# Interface replacements in a minibinder against a Flavobacterium HRDC domain

The target surface considered here was a patch of short helices and connecting loops on an HRDC domain-containing protein from Flavobacterium sp., with a mixture of aromatic, polar and basic side chains. The binder was a helical miniprotein of 73 residues. All structures were modelled, and all effects on binding were predicted from those models rather than measured.

Target sequence: MKTQKSENRLQQDDLTIDELKTFKALRSWRNDLAEKLNWSAFRICHNSHLLEIAKKNPKTFSELENISSFGKARAEKYGDDIILVLNSFKQI

Starting binder: SNSNEENEEEIQDLLDEAEEAGEEGAKNGDTERAMRRIAEIAERAARIARSRREYEDVLEFIYEIIEEYLAAQ

Folding the sequences together gives this model.
């Protein structure tokens, strides 16, 4: 099995300028929440999750749940906040 | 800082690998291999954790990977 490291994960360079702005807003939200909870940022989610969310641009909670790497549990915990951040950048 | 951001990024990369191992195990049914790979990755991530808080957060994430992909079908 040759999957010790995935080369399929999104990187920041894979994002357009608008997607990158969304990713940075999501990262800021995630980091701020982690600070309030006194948690490591990765306990909430990873940059790879936020990159995928920024790329797929889910518009609803249902669409967010369908991002499998993010998972239903994280969507239930954080989905309202994430959709709020995403909506603040979709107004263009 | 010098290495706080690098350390956290390395932990995130390792945990991403663990999640991919879990997803692969769920897809191909080889959950025993997935668990062994996750355990190896978890050990590496825990060795580079720089505080008890980071160590505990690594373990929590590994538990969530196992629950999400391997434990309950």
């Amino acid at each position: 099995m040759k999957t010790q490291k995935s080369e399929n994960r999104l990187q920041q360079d894979d994002l357009t300028i608008d997607e990158l702005k969304t990713f940075k807003a999501l990262r800021s939200w995630r980091n701020d929440l982690a600070e309030k909870l006194n948690w490591s940022a990765f306990r909430i989610c990873h940059n790879s999750h936020l990159l995928e969310i920024a790329k797929k641009n889910p518009k609803t909670f249902s669409e967010l749940e369908n991002i499998s790497s993010f998972g239903k549990a994280r969507a239930e915990k954080y989905g309202d906040d994430i959709i709020l951040v995403l909506n603040s950048f979709k107004q263009i | 800082s010098n290495s706080n951001e690098e350390n956290e990024e390395e932990i995130q990369d390792l945990l991403d690998e663990a999640e991919e191992a879990g997803e692969e195990g769920a897809k191909n049914g080889d959950t025993e291999r997935a668990m062994r790979r996750i355990a190896e990755i978890a050990e590496r991530a825990a060795r580079i954790a720089r505080s008890r808080r980071e160590y505990e957060d690594v373990l929590e994430f590994i538990y969530e990977i196992i629950e999400e992909y391997l434990a309950a079908q």

Each mutant was made from the running best and compared with it.

## Q12D, E54M and E60I

The replacements were at binder Gln12 in helix 1 and Glu54 and Glu60 in helix 3, whose contacts were unknown because the starting design could not be placed reliably. Scoring against the target put the mutant far above the start in predicted binding, and it became the running best.

Asp12 lay against target Phe42 and His46, hydrogen bonding to His46 and the Asn47 backbone. Met54 met target Phe42, and Ile60 met target Arg43. Added nonpolar contact and polar anchoring plausibly helped, although their contributions were not separated.

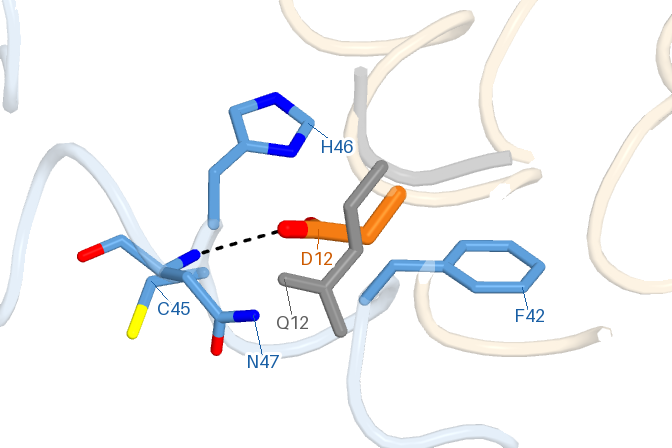
Q12D beside target Phe42, Cys45, His46 and Asn47, with the old side chain gray, the new one orange and target residues blue. Dashes in these pictures mark polar contacts in a single prediction; the text follows the consensus of the predictions, so the two can differ.

## I60N

Binder Ile60 rested against target Arg43. Once I60N was introduced, predicted binding weakened. Asn60 made no persistent target contact, suggesting that a small amide could not replace a hydrocarbon surface alongside the arginine.

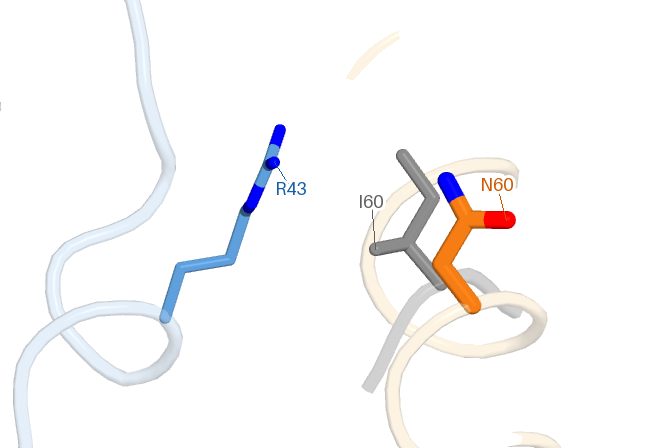
I60N beside target Arg43.

## D12L, E23Y and V58I

Binder Asp12 engaged target Phe42, His46 and Asn47, Glu23 in helix 1 grazed target Ser68, and Val58 in helix 3 touched target Phe42. This mutant was predicted to bind far worse and was dropped. No reliable binding mode emerged. Leucine could not supply the side-chain hydrogen bonds of Asp12, but either accompanying replacement might also have contributed.

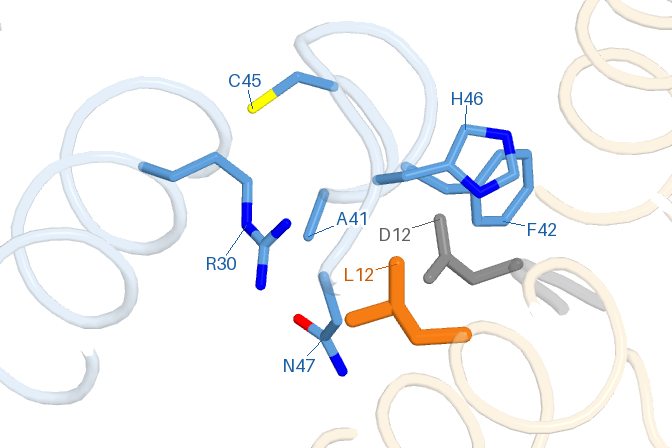
D12L with target Arg30, Ala41, Phe42, Cys45, His46 and Asn47.

## L15Y

Binder Leu15, in helix 1, lay against target Phe42. L15Y was expected to make the binder far looser than the running best. The complex could no longer be modelled with confidence, perhaps because the larger, rigid ring did not fit the space that leucine occupied.

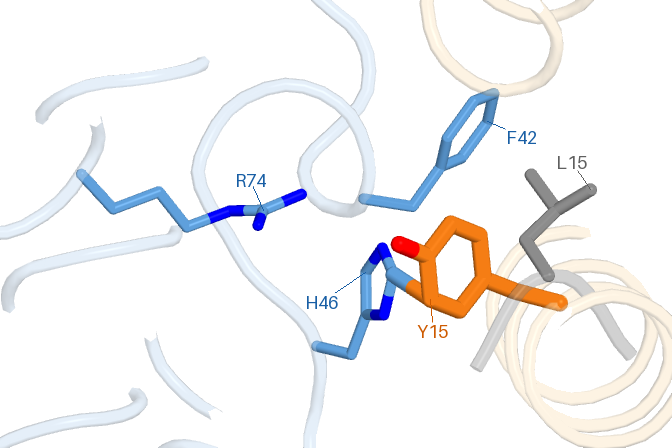
L15Y with target Phe42, His46 and Arg74.

## E8I, M54D and I60D

Binder Glu8, in helix 1, touched target Ser40 and Phe42 and hydrogen bonded to the Ala41 backbone. Met54 and Ile60 covered target Phe42 and Arg43, respectively. Checked in silico, the combination looked like a downgrade.

Ile8 retained only target Phe42, Asp54 hydrogen bonded to target Ser40, and Asp60 found no stable partner. Binder Asp57 also stopped packing against target Arg43. Reduced nonpolar contact along helix 3 was one possible cause.

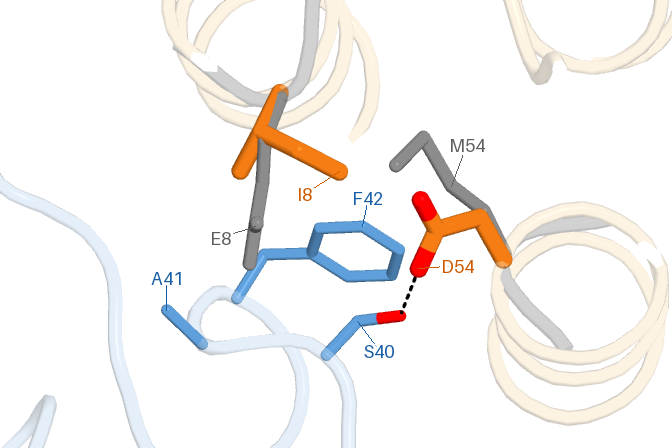
E8I and M54D with target Ser40, Ala41 and Phe42.

## I60D

Here binder Ile60, the neighbour of target Arg43, was replaced alone. Scoring placed I60D below the running best in predicted binding. Asp60 scarcely reached the arginine, and binder Met54 lost target Phe42, although binder Glu64 gained a salt bridge to target Arg43. Together with I60N, this suggested that position 60 served better as a nonpolar surface, even beside a positive charge.

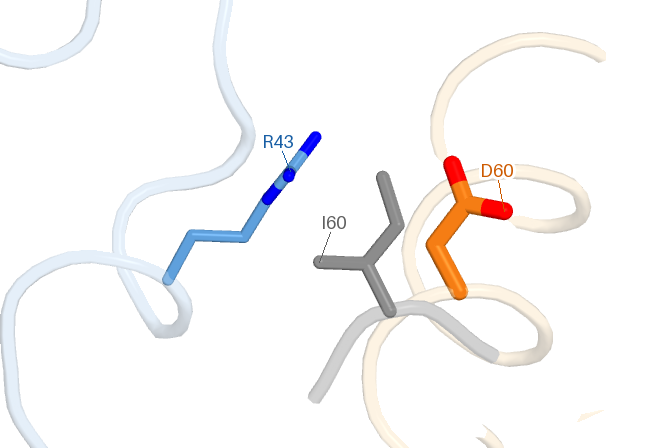
I60D beside target Arg43.

## F61V

Binder Phe61, in helix 3, leaned on target His46. With F61V introduced, the design became a far tighter predicted binder and was carried forward. Val61 instead contacted target Phe42 and Arg43. Its compact, branched side chain probably let helix 3 settle more snugly against that pair.

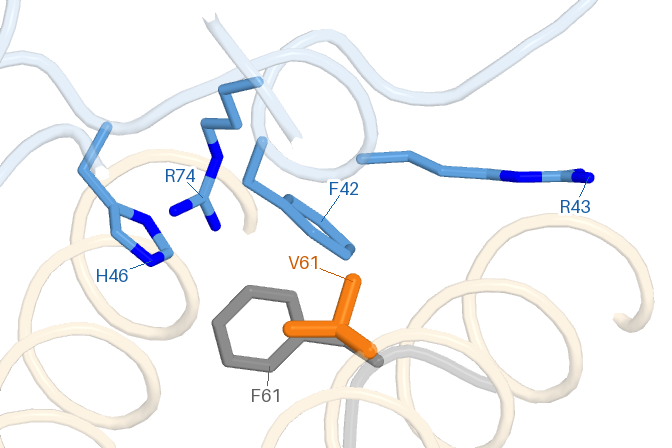
F61V with target Phe42, Arg43, His46 and Arg74.

## D57Y

Binder Asp57, in helix 3, hydrogen bonded to the side chain and backbone of target Ser40, formed a salt bridge with target Arg43, and packed against both residues and Phe42. The D57Y mutant was discarded, with far poorer predicted binding. It had no dependable placement, consistent with exchanging a small, charged hydrogen-bond acceptor for a bulky neutral ring.

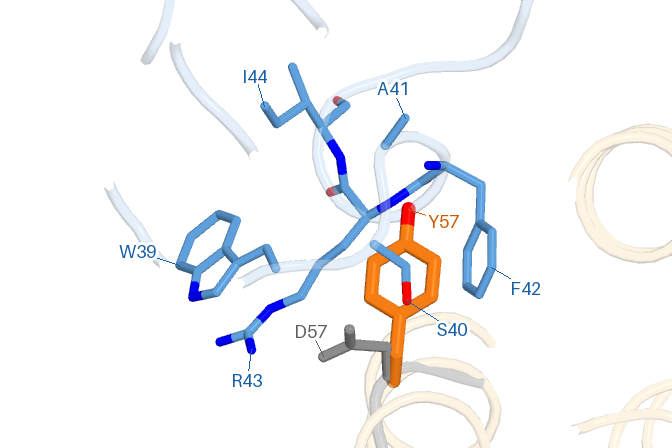
D57Y laid onto the earlier design's pose, with target Trp39, Ser40, Ala41, Phe42, Arg43 and Ile44.

## V61L

Binder Val61 sat against target Phe42 and Arg43. Relative to the running best, V61L was predicted to loosen binding greatly. Leu61 kept only Phe42. Binder Ile60 lost target Arg43, binder Asp12 lost target Phe42, and a hydrogen bond to target His46 passed from binder Glu19 to Asp16. Leucine, like phenylalanine, seemed too large for this site.

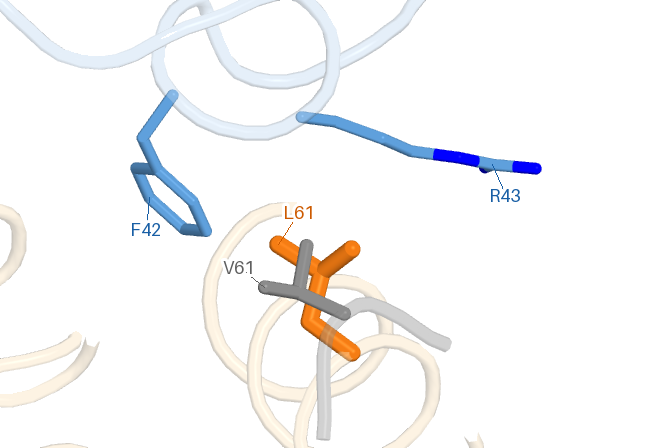
V61L with target Phe42 and Arg43.

## D12E

Binder Asp12 contacted target Phe42, His46 and Asn47, hydrogen bonding to the latter two. In silico, D12E appeared to be a step down. Glu12 formed a salt bridge with target Arg30 and kept the Asn47 backbone bond, but lost the bonds to the His46 and Asn47 side chains. The extra methylene may have displaced the carboxylate from a closely fitted site.

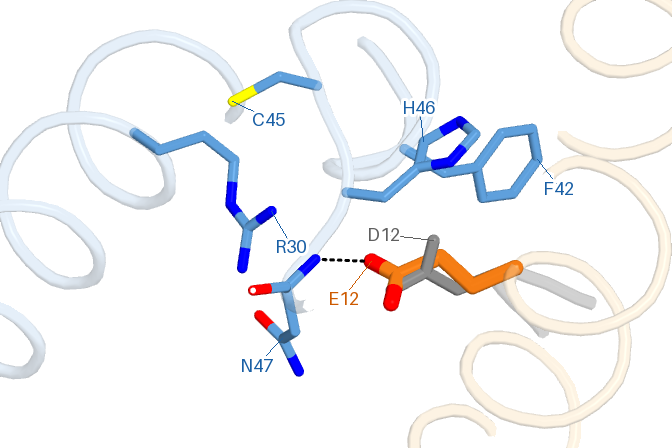
D12E with target Arg30, Phe42, Cys45, His46 and Asn47.

## D16S

Binder Asp16, in helix 1, touched target His46, hydrogen bonded to target Ser48, and held target Arg9 through contacts that included a salt bridge. Computed binding placed D16S above the running best, which it replaced.

Ser16 gave up Arg9 but retained His46 and Ser48. Binder Leu15 and Glu19 gained packing against target His46, and binder Glu23 gained a hydrogen bond to target Ser68. The smaller residue may have improved the seating of helix 1.

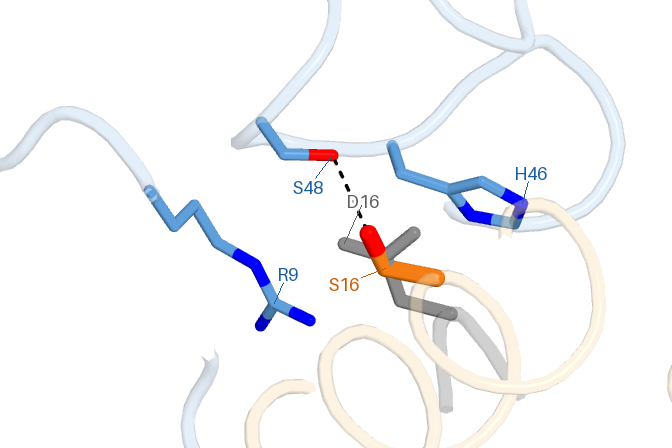
D16S with target Arg9, His46 and Ser48.

## E8Q, V58Y and E64S

Binder Glu8 now only brushed target Ser40, Ala41 and Phe42. In helix 3, Val58 touched target Phe42 and Glu64 formed a salt bridge with target Lys77. Once all three were replaced, modelled binding became much weaker.

Gln8 packed against target Ser40 and Phe42 and bonded to the Ala41 backbone, Tyr58 stayed on Phe42, and Ser64 had no lasting contact. The missing salt bridge or crowding by tyrosine could have been responsible.

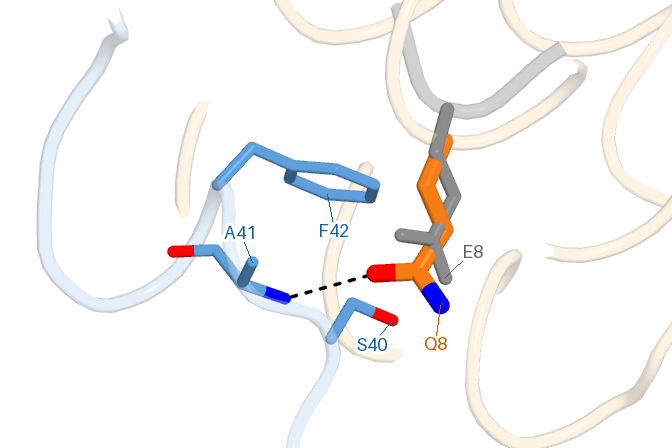
E8Q with target Ser40, Ala41 and Phe42.

## D57W

Binder Asp57 still linked target Ser40 and Arg43 while touching Phe42. The D57W mutant was predicted to bind much less well and was set aside. As with tyrosine, no trustworthy complex was obtained, again suggesting that an aromatic ring could not stand in for the compact carboxylate.

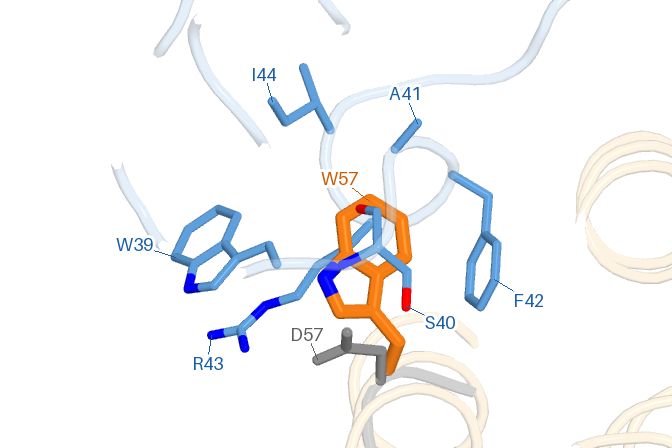
D57W laid onto the earlier design's pose, with target Trp39, Ser40, Ala41, Phe42, Arg43 and Ile44.

## D12E in the Ser16 background

Binder Asp12 now formed its own salt bridge with target Arg30, alongside contacts with target Phe42, His46 and Asn47. Here D12E was expected to give a much looser binder than the running best.

Glu12 preserved these interactions and added a hydrogen bond to Asn47, while binder Glu9 lost its bond to that residue and binder Glu23 lost packing against target Ser68. The longer side chain may have nudged helix 1, but the contacts did not explain so large a decline.

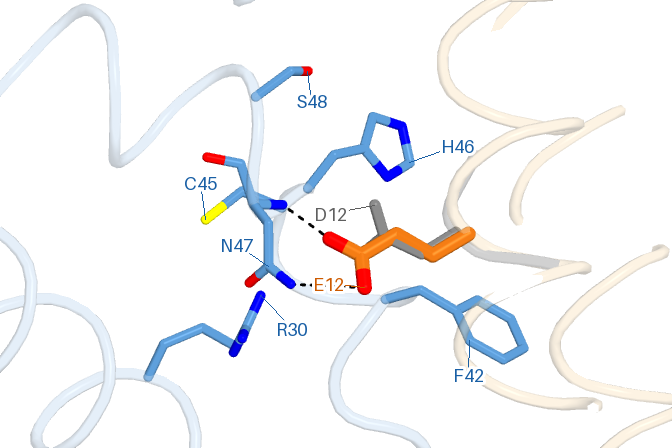
D12E with target Arg30, Phe42, Cys45, His46, Asn47 and Ser48.

## L15N, E19L and E68P

Binder Leu15 covered target Phe42 and His46, and Glu19, a turn along helix 1, bonded to target His46 and Arg74. In helix 3, Glu68 touched target Gly71 and Lys72 and hydrogen bonded to the Lys72 and Ala73 backbone. Examined computationally, the mutant looked like a severe downgrade.

The binder shifted on the target. Asn15 hardly reached its former partners, Leu19 lay against target Ser69, and Pro68 made no consistent contact. Lost packing, lost polar bonds and helix distortion by proline were all plausible causes.

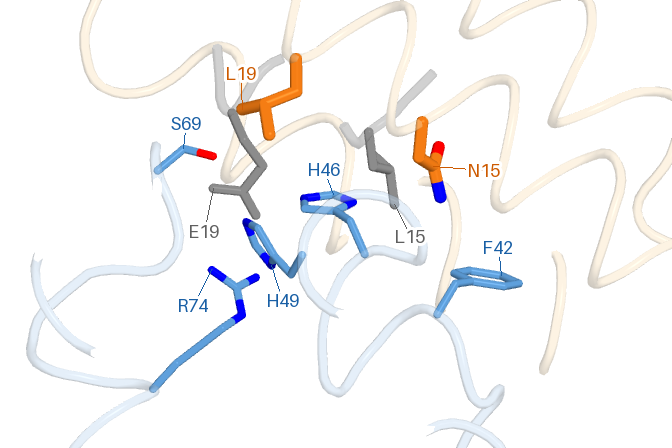
E19L and L15N with target Phe42, His46, His49, Ser69 and Arg74.

## E19S

Binder Glu19 packed against and hydrogen bonded to target His46, and formed a salt bridge with target Arg74. Scoring put E19S about level with the running best in predicted binding, and it was not adopted.

Ser19 kept only the hydrogen bond. Binder Leu15 exchanged packing against target His46 for a backbone hydrogen bond, binder Arg53 gained target Trp39, and binder Glu23 lost packing against target Ser68. The salt bridge appeared dispensable, or its loss was offset.

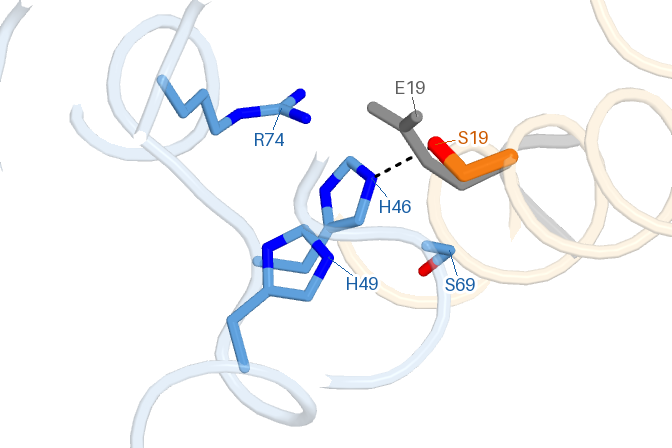
E19S with target His46, His49, Ser69 and Arg74.

## Overall best design and target preferences

The best design carried Q12D, D16S, E54M, E60I and F61V. Its interface was modelled with confidence, and its predicted binding far exceeded that of the start.

Final binder: SNSNEENEEEIDDLLSEAEEAGEEGAKNGDTERAMRRIAEIAERAARIARSRRMYEDVLIVIYEIIEEYLAAQ

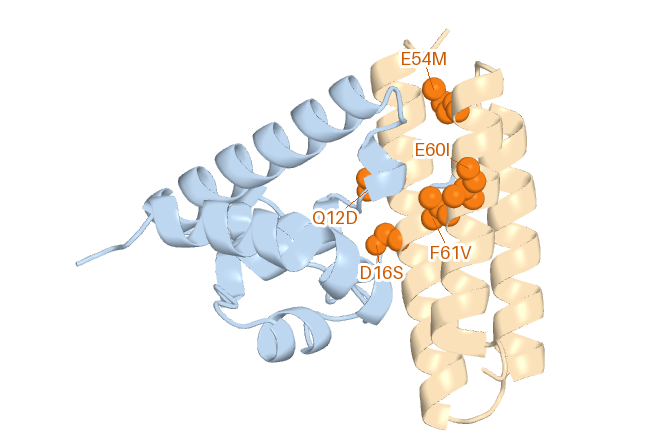
The whole final complex, with the target pale blue, the binder pale orange and side chains that differ from the start as orange spheres.

The predictions favored a nonpolar cradle for target Phe42, formed by binder Ile11, Leu15, Met54, Val58 and Val61, with Ile60 and Val61 against target Arg43. Two short binder carboxylates flanked it: Asp12 at target Arg30, His46 and Asn47, and Asp57 at target Ser40 and Arg43. Serine was preferred to aspartate at binder position 16, while position 19 accepted glutamate or serine, both of which bonded to target His46. Binder Glu23, Glu64 and Glu68 added polar contacts, although none was tested alone.

The predictions disfavored tyrosine at binder position 15, large aromatics at 57, small polar residues at 60, residues larger than valine at 61, and lengthening of the acid at 12. Overall, they favored closely fitting side chains over added bulk or an extra salt bridge.